Nanobody variants against a DUF7660 domain-containing protein

Target sequence: MQKTLFEIVNEVQDEATFIAFLSALSIDRQAHGDEWQQDSIDSFLEAAVDWGRESVEGLTHYEKPDNPWKRCAQIMYMGKIYE

Starting nanobody (the binder, numbered sequentially along its chain): EVQLVESGGGVVQPGGSLRLSCAASGFSISDYHMYWYRQAAGIERELIARIGVLGTTEYVDSVKGRFTISRDNSENTMYLQMNSLRAEDTGLYYCAAREFSWTLGEYLYYWGQGTLVTVSS

Predicted structure:
Amino acid sequence: MQKTLFEIVNEVQDEATFIAFLSALSIDRQAHGDEWQQDSIDSFLEAAVDWGRESVEGLTHYEKPDNPWKRCAQIMYMGKIYE
Amino acid sequence: EVQLVESGGGVVQPGGSLRLSCAASGFSISDYHMYWYRQAAGIERELIARIGVLGTTEYVDSVKGRFTISRDNSENTMYLQMNSLRAEDTGLYYCAAREFSWTLGEYLYYWGQGTLVTVSS
Repeated sequence: MQKTLFEIVNEVQDEATFIAFLSALSIDRQAHGDEWQQDSIDSFLEAAVDWGRESVEGLTHYEKPDNPWKRCAQIMYMGKIYE
Repeated sequence: EVQLVESGGGVVQPGGSLRLSCAASGFSISDYHMYWYRQAAGIERELIARIGVLGTTEYVDSVKGRFTISRDNSENTMYLQMNSLRAEDTGLYYCAAREFSWTLGEYLYYWGQGTLVTVSS
């Protein structure tokens, strides 16, 4: 059963699972690029930065994890979808 | 409880100006991208302006140069200054906010009830 990108990002806990998430994110861009909110590397990074700054203290519907690999993966995931 | 309440709509002649307000409660607007939408009769609601957490603004072409989105974080209120109004600007104006829920894996949307703007001679 194929896991979704959202399920994969939620499973990140160490370097190995973070790299696996990056691979999945890359494949997702190729296969589902029309679902991405950003068309360029610049706008992807800007979205990740914007959400990363907004969520430093957590949010109503986001509990910031203690695990830095998971936190970084979440920020990169938001580069895809944050507008 | 999250609420967005729009105000400032009314009837105005072409070429006139209005300033819309969106007062928020239950959350801080300083932490979110905020939006203005409008809906004309028989048309789907359309995004017209956006303001980001760091203050970046974006507008659809039809309002650029005429409308200005802004916010006052100390009053927890967003504004839309509308100048040089035209008949086609008539419609119901909504403010909105949204947050991605990591529990649900989807965006949660908060909408106001809208304020009516009528541009007629």

All structures and binding outcomes described here are computed predictions, not measurements.

1. Q: Would swapping the starting design for Trp102→Ile + Tyr107→Asp improve predicted binding? A: No, it is a setback, with no reliable placement on the target. In the binder's CDR3 loop, Trp102 originally nestles among target Phe6, Val9, Trp51, Tyr62, Gln74, Tyr77 and Met78, while Tyr107 hydrogen-bonds to target Ile81's backbone. Isoleucine may underfill that largely hydrophobic pocket. The start remains the working design.

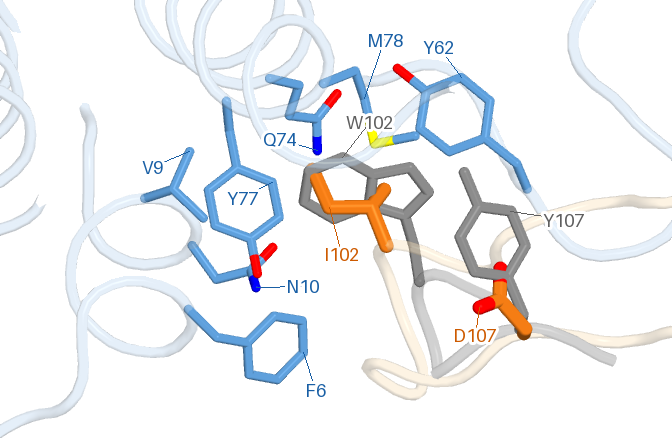
Trp102→Ile + Tyr107→Asp with target Phe6, Tyr62 and Tyr77; old side chains are gray, new ones orange and target residues blue. In every panel, a dashed line is a polar contact in that particular model; the text follows the consensus of the predictions, so the two can differ.

2. Q: Is Arg50→Glu + Glu99→Asp + Phe100→Leu a predicted improvement or regression? A: A large regression, leaving the complex uncertain. Binder Arg50 normally hydrogen-bonds to target Glu83's backbone, where another acid could be repelled. Aspartate may fall short of the target's Thr60 and His61 backbone, and leucine removes an aromatic ring from against target Phe6, Tyr77, Met78 and Ile81.

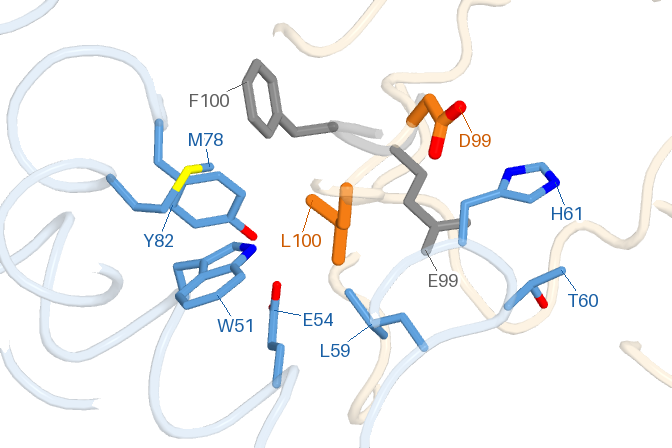
Glu99→Asp + Phe100→Leu with target Thr60, His61 and Met78.

3. Q: Is Phe100→Trp + Ser101→Tyr + Gly105→Ser expected to bind more strongly? A: No, it is predicted to be weaker. All three changes add bulk to CDR3, including where binder Ser101 meets target His61. Crowding is plausible, but no dependable structure confirms it.

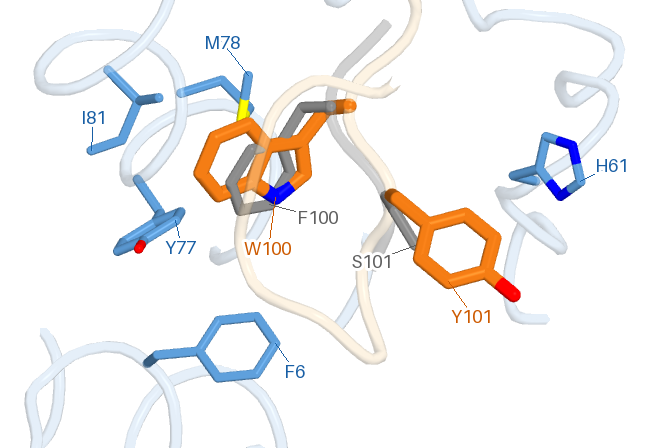
Phe100→Trp + Ser101→Tyr with target Phe6, His61 and Ile81.

4. Q: What is the computed binding outcome of Leu54→His + Leu108→Ser? A: No meaningful shift, so the working design stays. The two leucines rest against target Arg53 and His61, respectively. Histidine only grazes the target and serine makes no lasting contact, suggesting that both leucines are dispensable here.

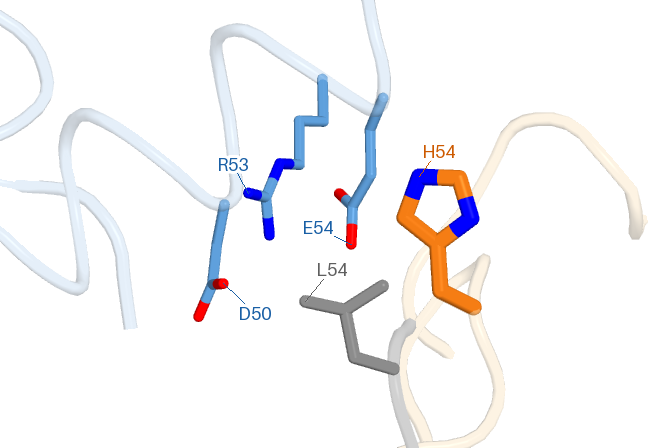
Leu54→His with target Asp50, Arg53 and Glu54.

5. Q: Does Tyr32→Arg + Leu54→Tyr gain or lose predicted affinity? A: Neither, and the mutant is set aside. Binder Arg32 lies against target Glu54, which the old tyrosine only brushes. Binder Tyr54 adds contact with target Asp50 and a hydrogen bond to target Arg53. Extra contacts need not improve a prediction.

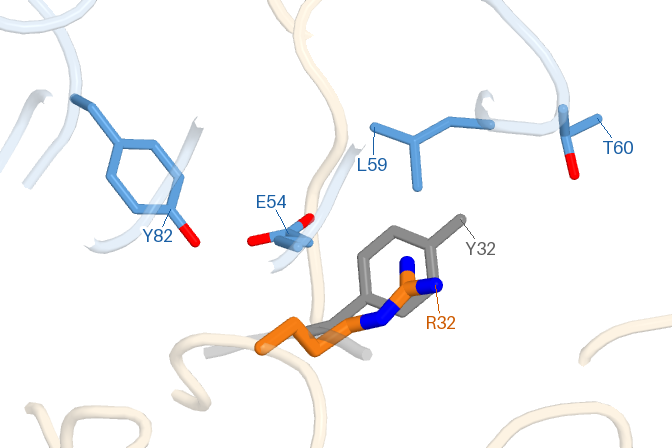
Tyr32→Arg with target Glu54, Leu59 and Thr60.

6. Q: Would adopting Glu99→Leu + Trp102→Ile improve modelled binding? A: No, it is a major setback, without a credible bound arrangement. Leucine cannot reproduce glutamate's side-chain hydrogen bonds to the target's Thr60 and His61 backbone, and isoleucine again probably leaves the tryptophan pocket partly empty.

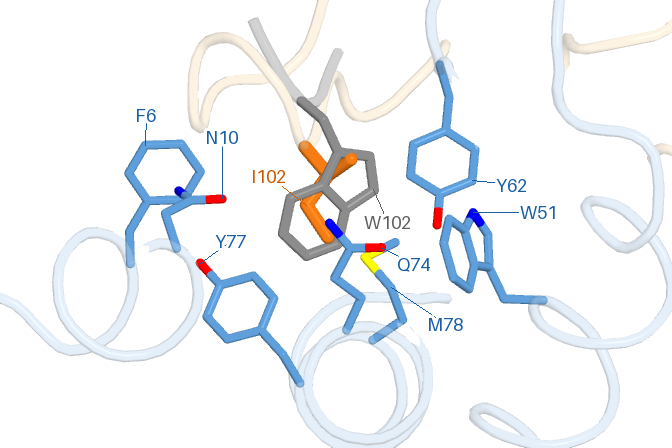
Trp102→Ile with target Trp51, Tyr62 and Met78.

7. Q: In predicted binding, is Arg50→His + Phe100→Glu + Gly105→Val an improvement or a regression? A: A severe regression. The new contacts are uncertain, but glutamate would bring charge into the hydrophobic patch that binder Phe100 covers, and histidine may not reach target Glu83.

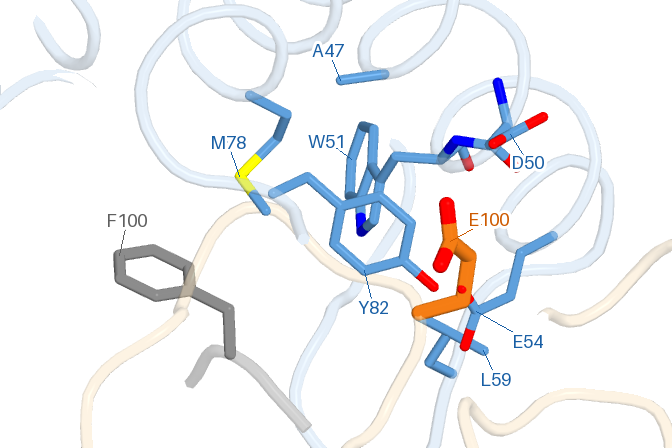
Phe100→Glu, laid onto the earlier design's pose, with target Trp51, Met78 and Tyr82.

8. Q: Is Arg98→Lys + Trp102→Asp a stronger binder in the model? A: No, it is predicted to be far weaker and finds no convincing fit. Lysine keeps the charge behind binder Arg98's salt bridge to target Glu83 but alters the geometry. Small, charged aspartate seems poorly suited to the tryptophan pocket.

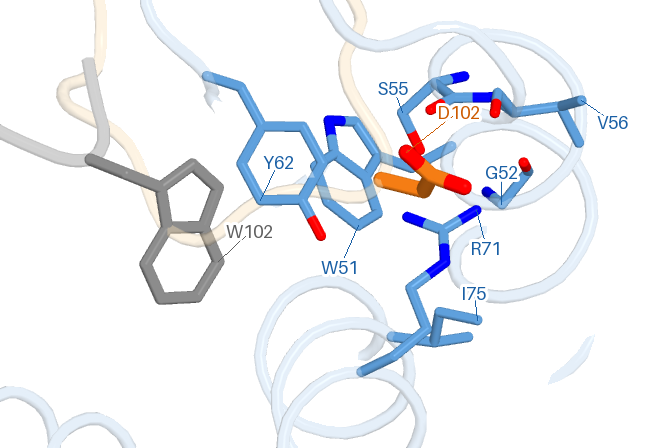
Trp102→Asp, laid onto the earlier design's pose, with target Trp51 and Tyr62.

9. Q: What happens to predicted binding with Arg98→Met + Thr103→Asn + Gly105→Met? A: It falls sharply, and the binder's placement becomes unreliable. Methionine cannot form the salt bridge to target Glu83. Binder Thr103 and Gly105 only skim target His61 and Phe6, respectively, though their replacements may also contribute.

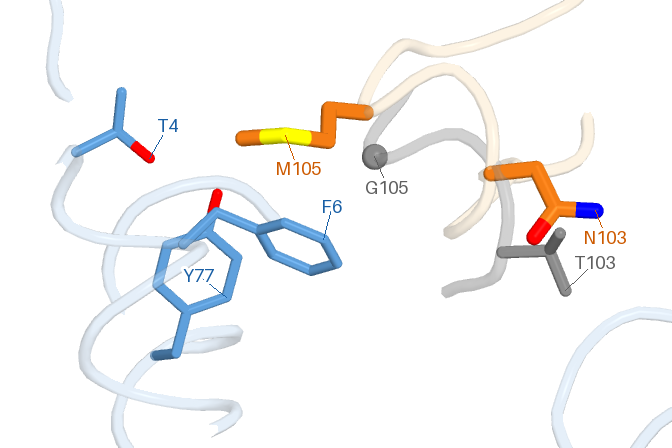
Thr103→Asn + Gly105→Met with target Thr4, Phe6 and Tyr77.

10. Q: Would switching to Val53→Ile + Tyr109→Asp improve computed binding? A: Yes, and this becomes the working design. Binder Ile53 meets target Glu54 as valine does, and neither residue at 109 makes steady contact, so direct contacts do not explain the gain. Elsewhere, binder Asp31 gains hydrogen bonds to target Thr60 while binder Glu99 lets go of it, suggesting that the interface resettles.

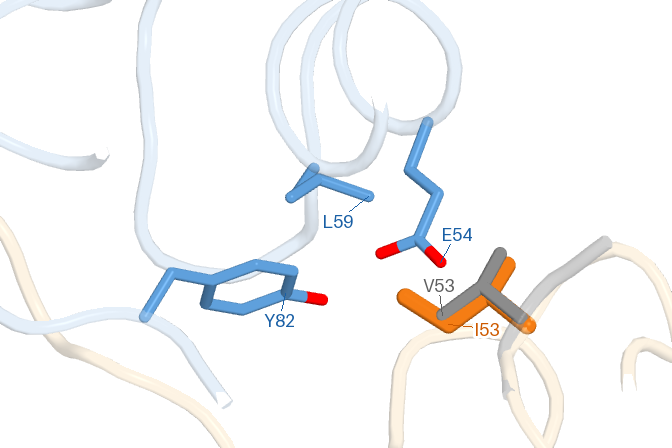
Val53→Ile, with the old binder laid onto the new pose, and target Glu54, Leu59 and Tyr82.

11. Q: Is Ile29→Leu + Thr56→Glu + Glu99→Ala a modelled improvement or regression over the working design? A: An improvement, and all three carry forward. Alanine gives up a hydrogen bond to target His61's backbone, but binder Tyr32 now settles against that histidine, perhaps using the freed space. Binder position 29 stays off the target, while Glu56 sits near like-charged target Glu54, so neither offers an obvious benefit.

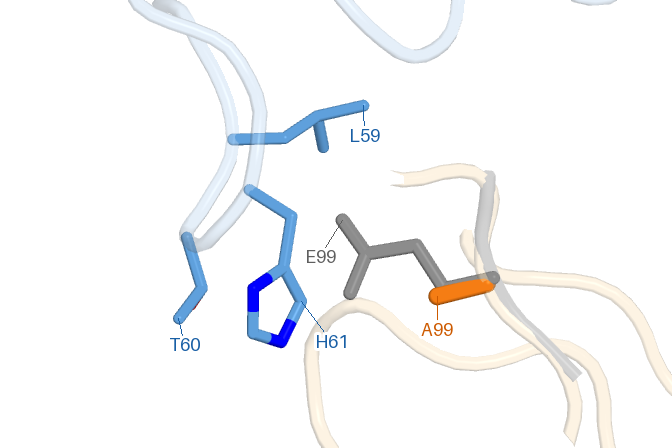
Glu99→Ala with target Leu59, Thr60 and His61.

12. Q: Does Leu54→Ile + Ala99→Leu gain or lose expected affinity? A: It loses a great deal. Binder Leu99 presses on target Thr60 and His61, and binder Tyr32 loses its hydrogen bond and packing with that histidine, consistent with competition for space. Binder Ile54 also gives up most of leucine's contact with target Arg53 and Glu54, so either change could be responsible.

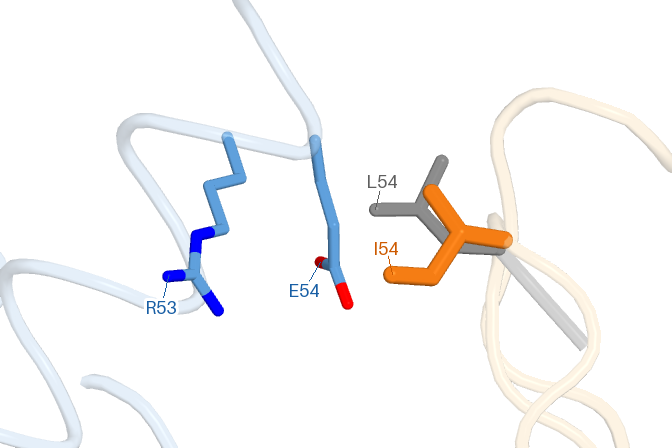
Leu54→Ile with target Arg53 and Glu54.

13. Q: Is Asp31→Gly + Tyr32→Pro + Leu54→Phe predicted to bind more tightly? A: No, far more weakly. The binder's CDR1 loop loses its hydrogen bonds and packing with target Thr60 and His61, and proline may distort it. Phenylalanine preserves contact with target Arg53 and Glu54, making the CDR1 changes the likelier cause.

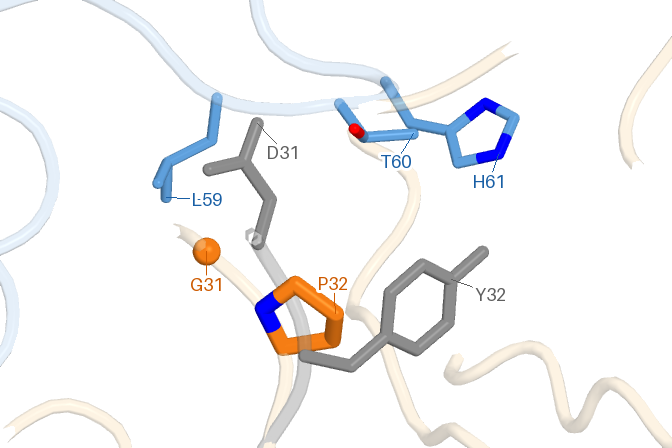
Asp31→Gly + Tyr32→Pro with target Leu59, Thr60 and His61.

14. Q: What is the modelled binding outcome of Leu29→Ile + Tyr107→Phe? A: An improvement, giving a new working design. Without its hydroxyl, binder residue 107 trades a hydrogen bond to target Ile81's backbone for packing against that residue, plausibly a better hydrophobic match. The restored binder Ile29 has no steady target contact but could help indirectly.

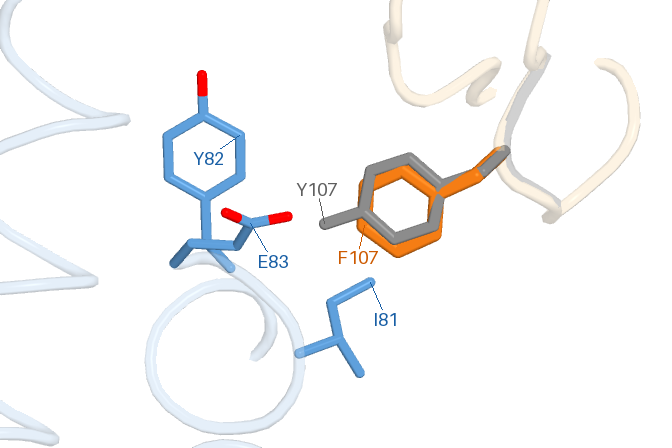
Tyr107→Phe with target Ile81, Tyr82 and Glu83.

15. Q: Would moving to Arg98→His + Trp102→Tyr improve predicted binding? A: No, it is a large setback, with no trustworthy complex. Histidine, shorter and mostly neutral, is unlikely to keep the salt bridge to target Glu83. Tyrosine is aromatic but may cover too little of the tryptophan pocket.

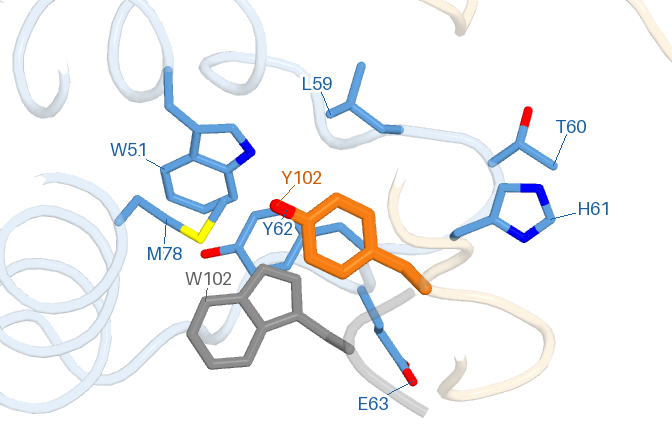
Trp102→Tyr, laid onto the earlier design's pose, with target Trp51, His61 and Tyr62.

16. Q: Is Asp31→Thr + His33→Val + Trp102→Val a computed improvement or regression? A: A steep regression, with the new contacts unresolved. Valine cannot supply binder His33's side-chain hydrogen bonds to target Glu54 and Tyr82, and is probably too small at 102. Threonine may also alter the hold on target Thr60.

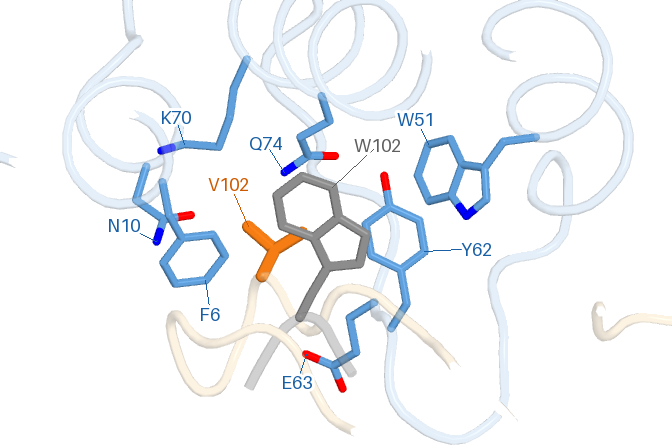
Trp102→Val with target Phe6, Trp51 and Tyr62.

17. Q: Is Asp31→Gln + Tyr35→Leu + Leu108→Gly expected to be a stronger binder? A: No, a much weaker one. Glutamine keeps aspartate's contacts with target Leu59 and Thr60. Binder position 35 loses a glancing contact with target Glu83, and 108 leaves target His61. Since mutant 4 tolerates the latter loss, contacts explain little; altered loop support or flexibility may matter.

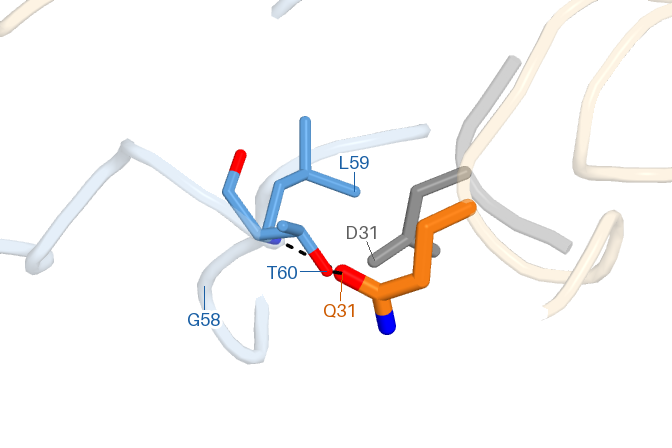
Asp31→Gln with target Gly58, Leu59 and Thr60.

18. Q: Does His33→Thr + Ile53→Val gain or lose modelled affinity? A: Neither; predicted affinity is about the same, and the working design stays. Threonine keeps the hydrogen bond to target Tyr82 but loses target Glu54, which valine still touches. This hints that binder Ile53 alone does not explain mutant 10.

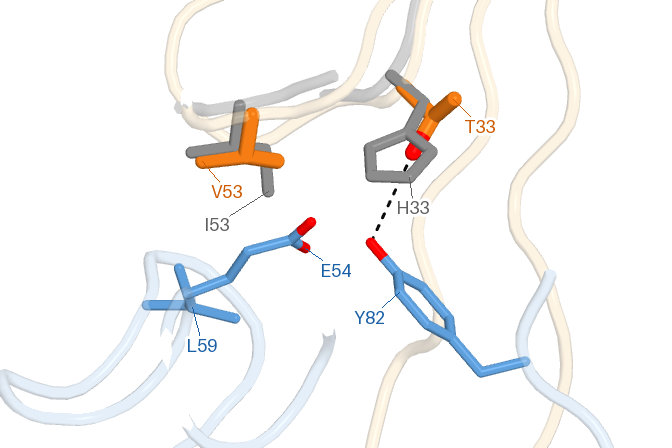
His33→Thr + Ile53→Val with target Glu54, Leu59 and Tyr82.

The best design overall is mutant 14, predicted to bind far better than the start. It carries Val53→Ile + Thr56→Glu + Glu99→Ala + Tyr107→Phe + Tyr109→Asp, and its modelled interface is moderately confident.

Final sequence: EVQLVESGGGVVQPGGSLRLSCAASGFSISDYHMYWYRQAAGIERELIARIGILGETEYVDSVKGRFTISRDNSENTMYLQMNSLRAEDTGLYYCAARAFSWTLGEFLDYWGQGTLVTVSS

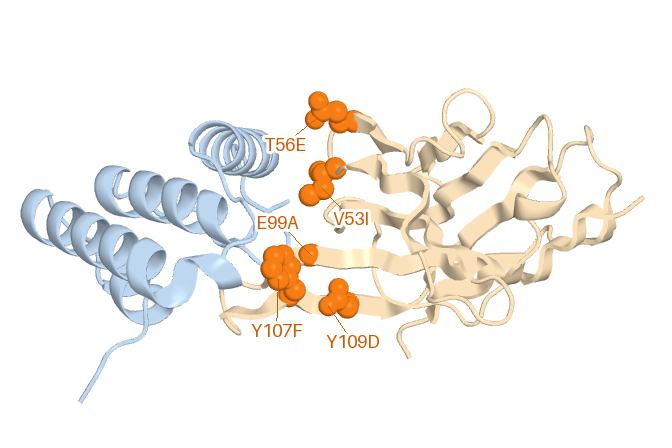
The whole final complex, target pale blue and binder pale orange, with side chains that differ from the start as orange spheres.

For this target, the predictions favor an aromatic CDR3: Trp102 in the pocket around target Trp51, Tyr62 and Tyr77, Phe100 against target Phe6, Met78 and Ile81, and Phe107 beside that isoleucine. They also favor positive Arg50 and Arg98 facing target Glu83, and hydrogen-bonding Asp31 and Tyr32 along target Thr60 and His61, with a small residue at binder position 99. Binder position 33 appears to accept histidine or threonine, and 53 either valine or isoleucine.

Because every mutant combines changes, these individual preferences are inferences. The predictions argue against shrinking binder Trp102, putting charge into the hydrophobic patch, replacing either arginine, placing leucine at 99, or introducing glycine and proline where CDR1 meets the target.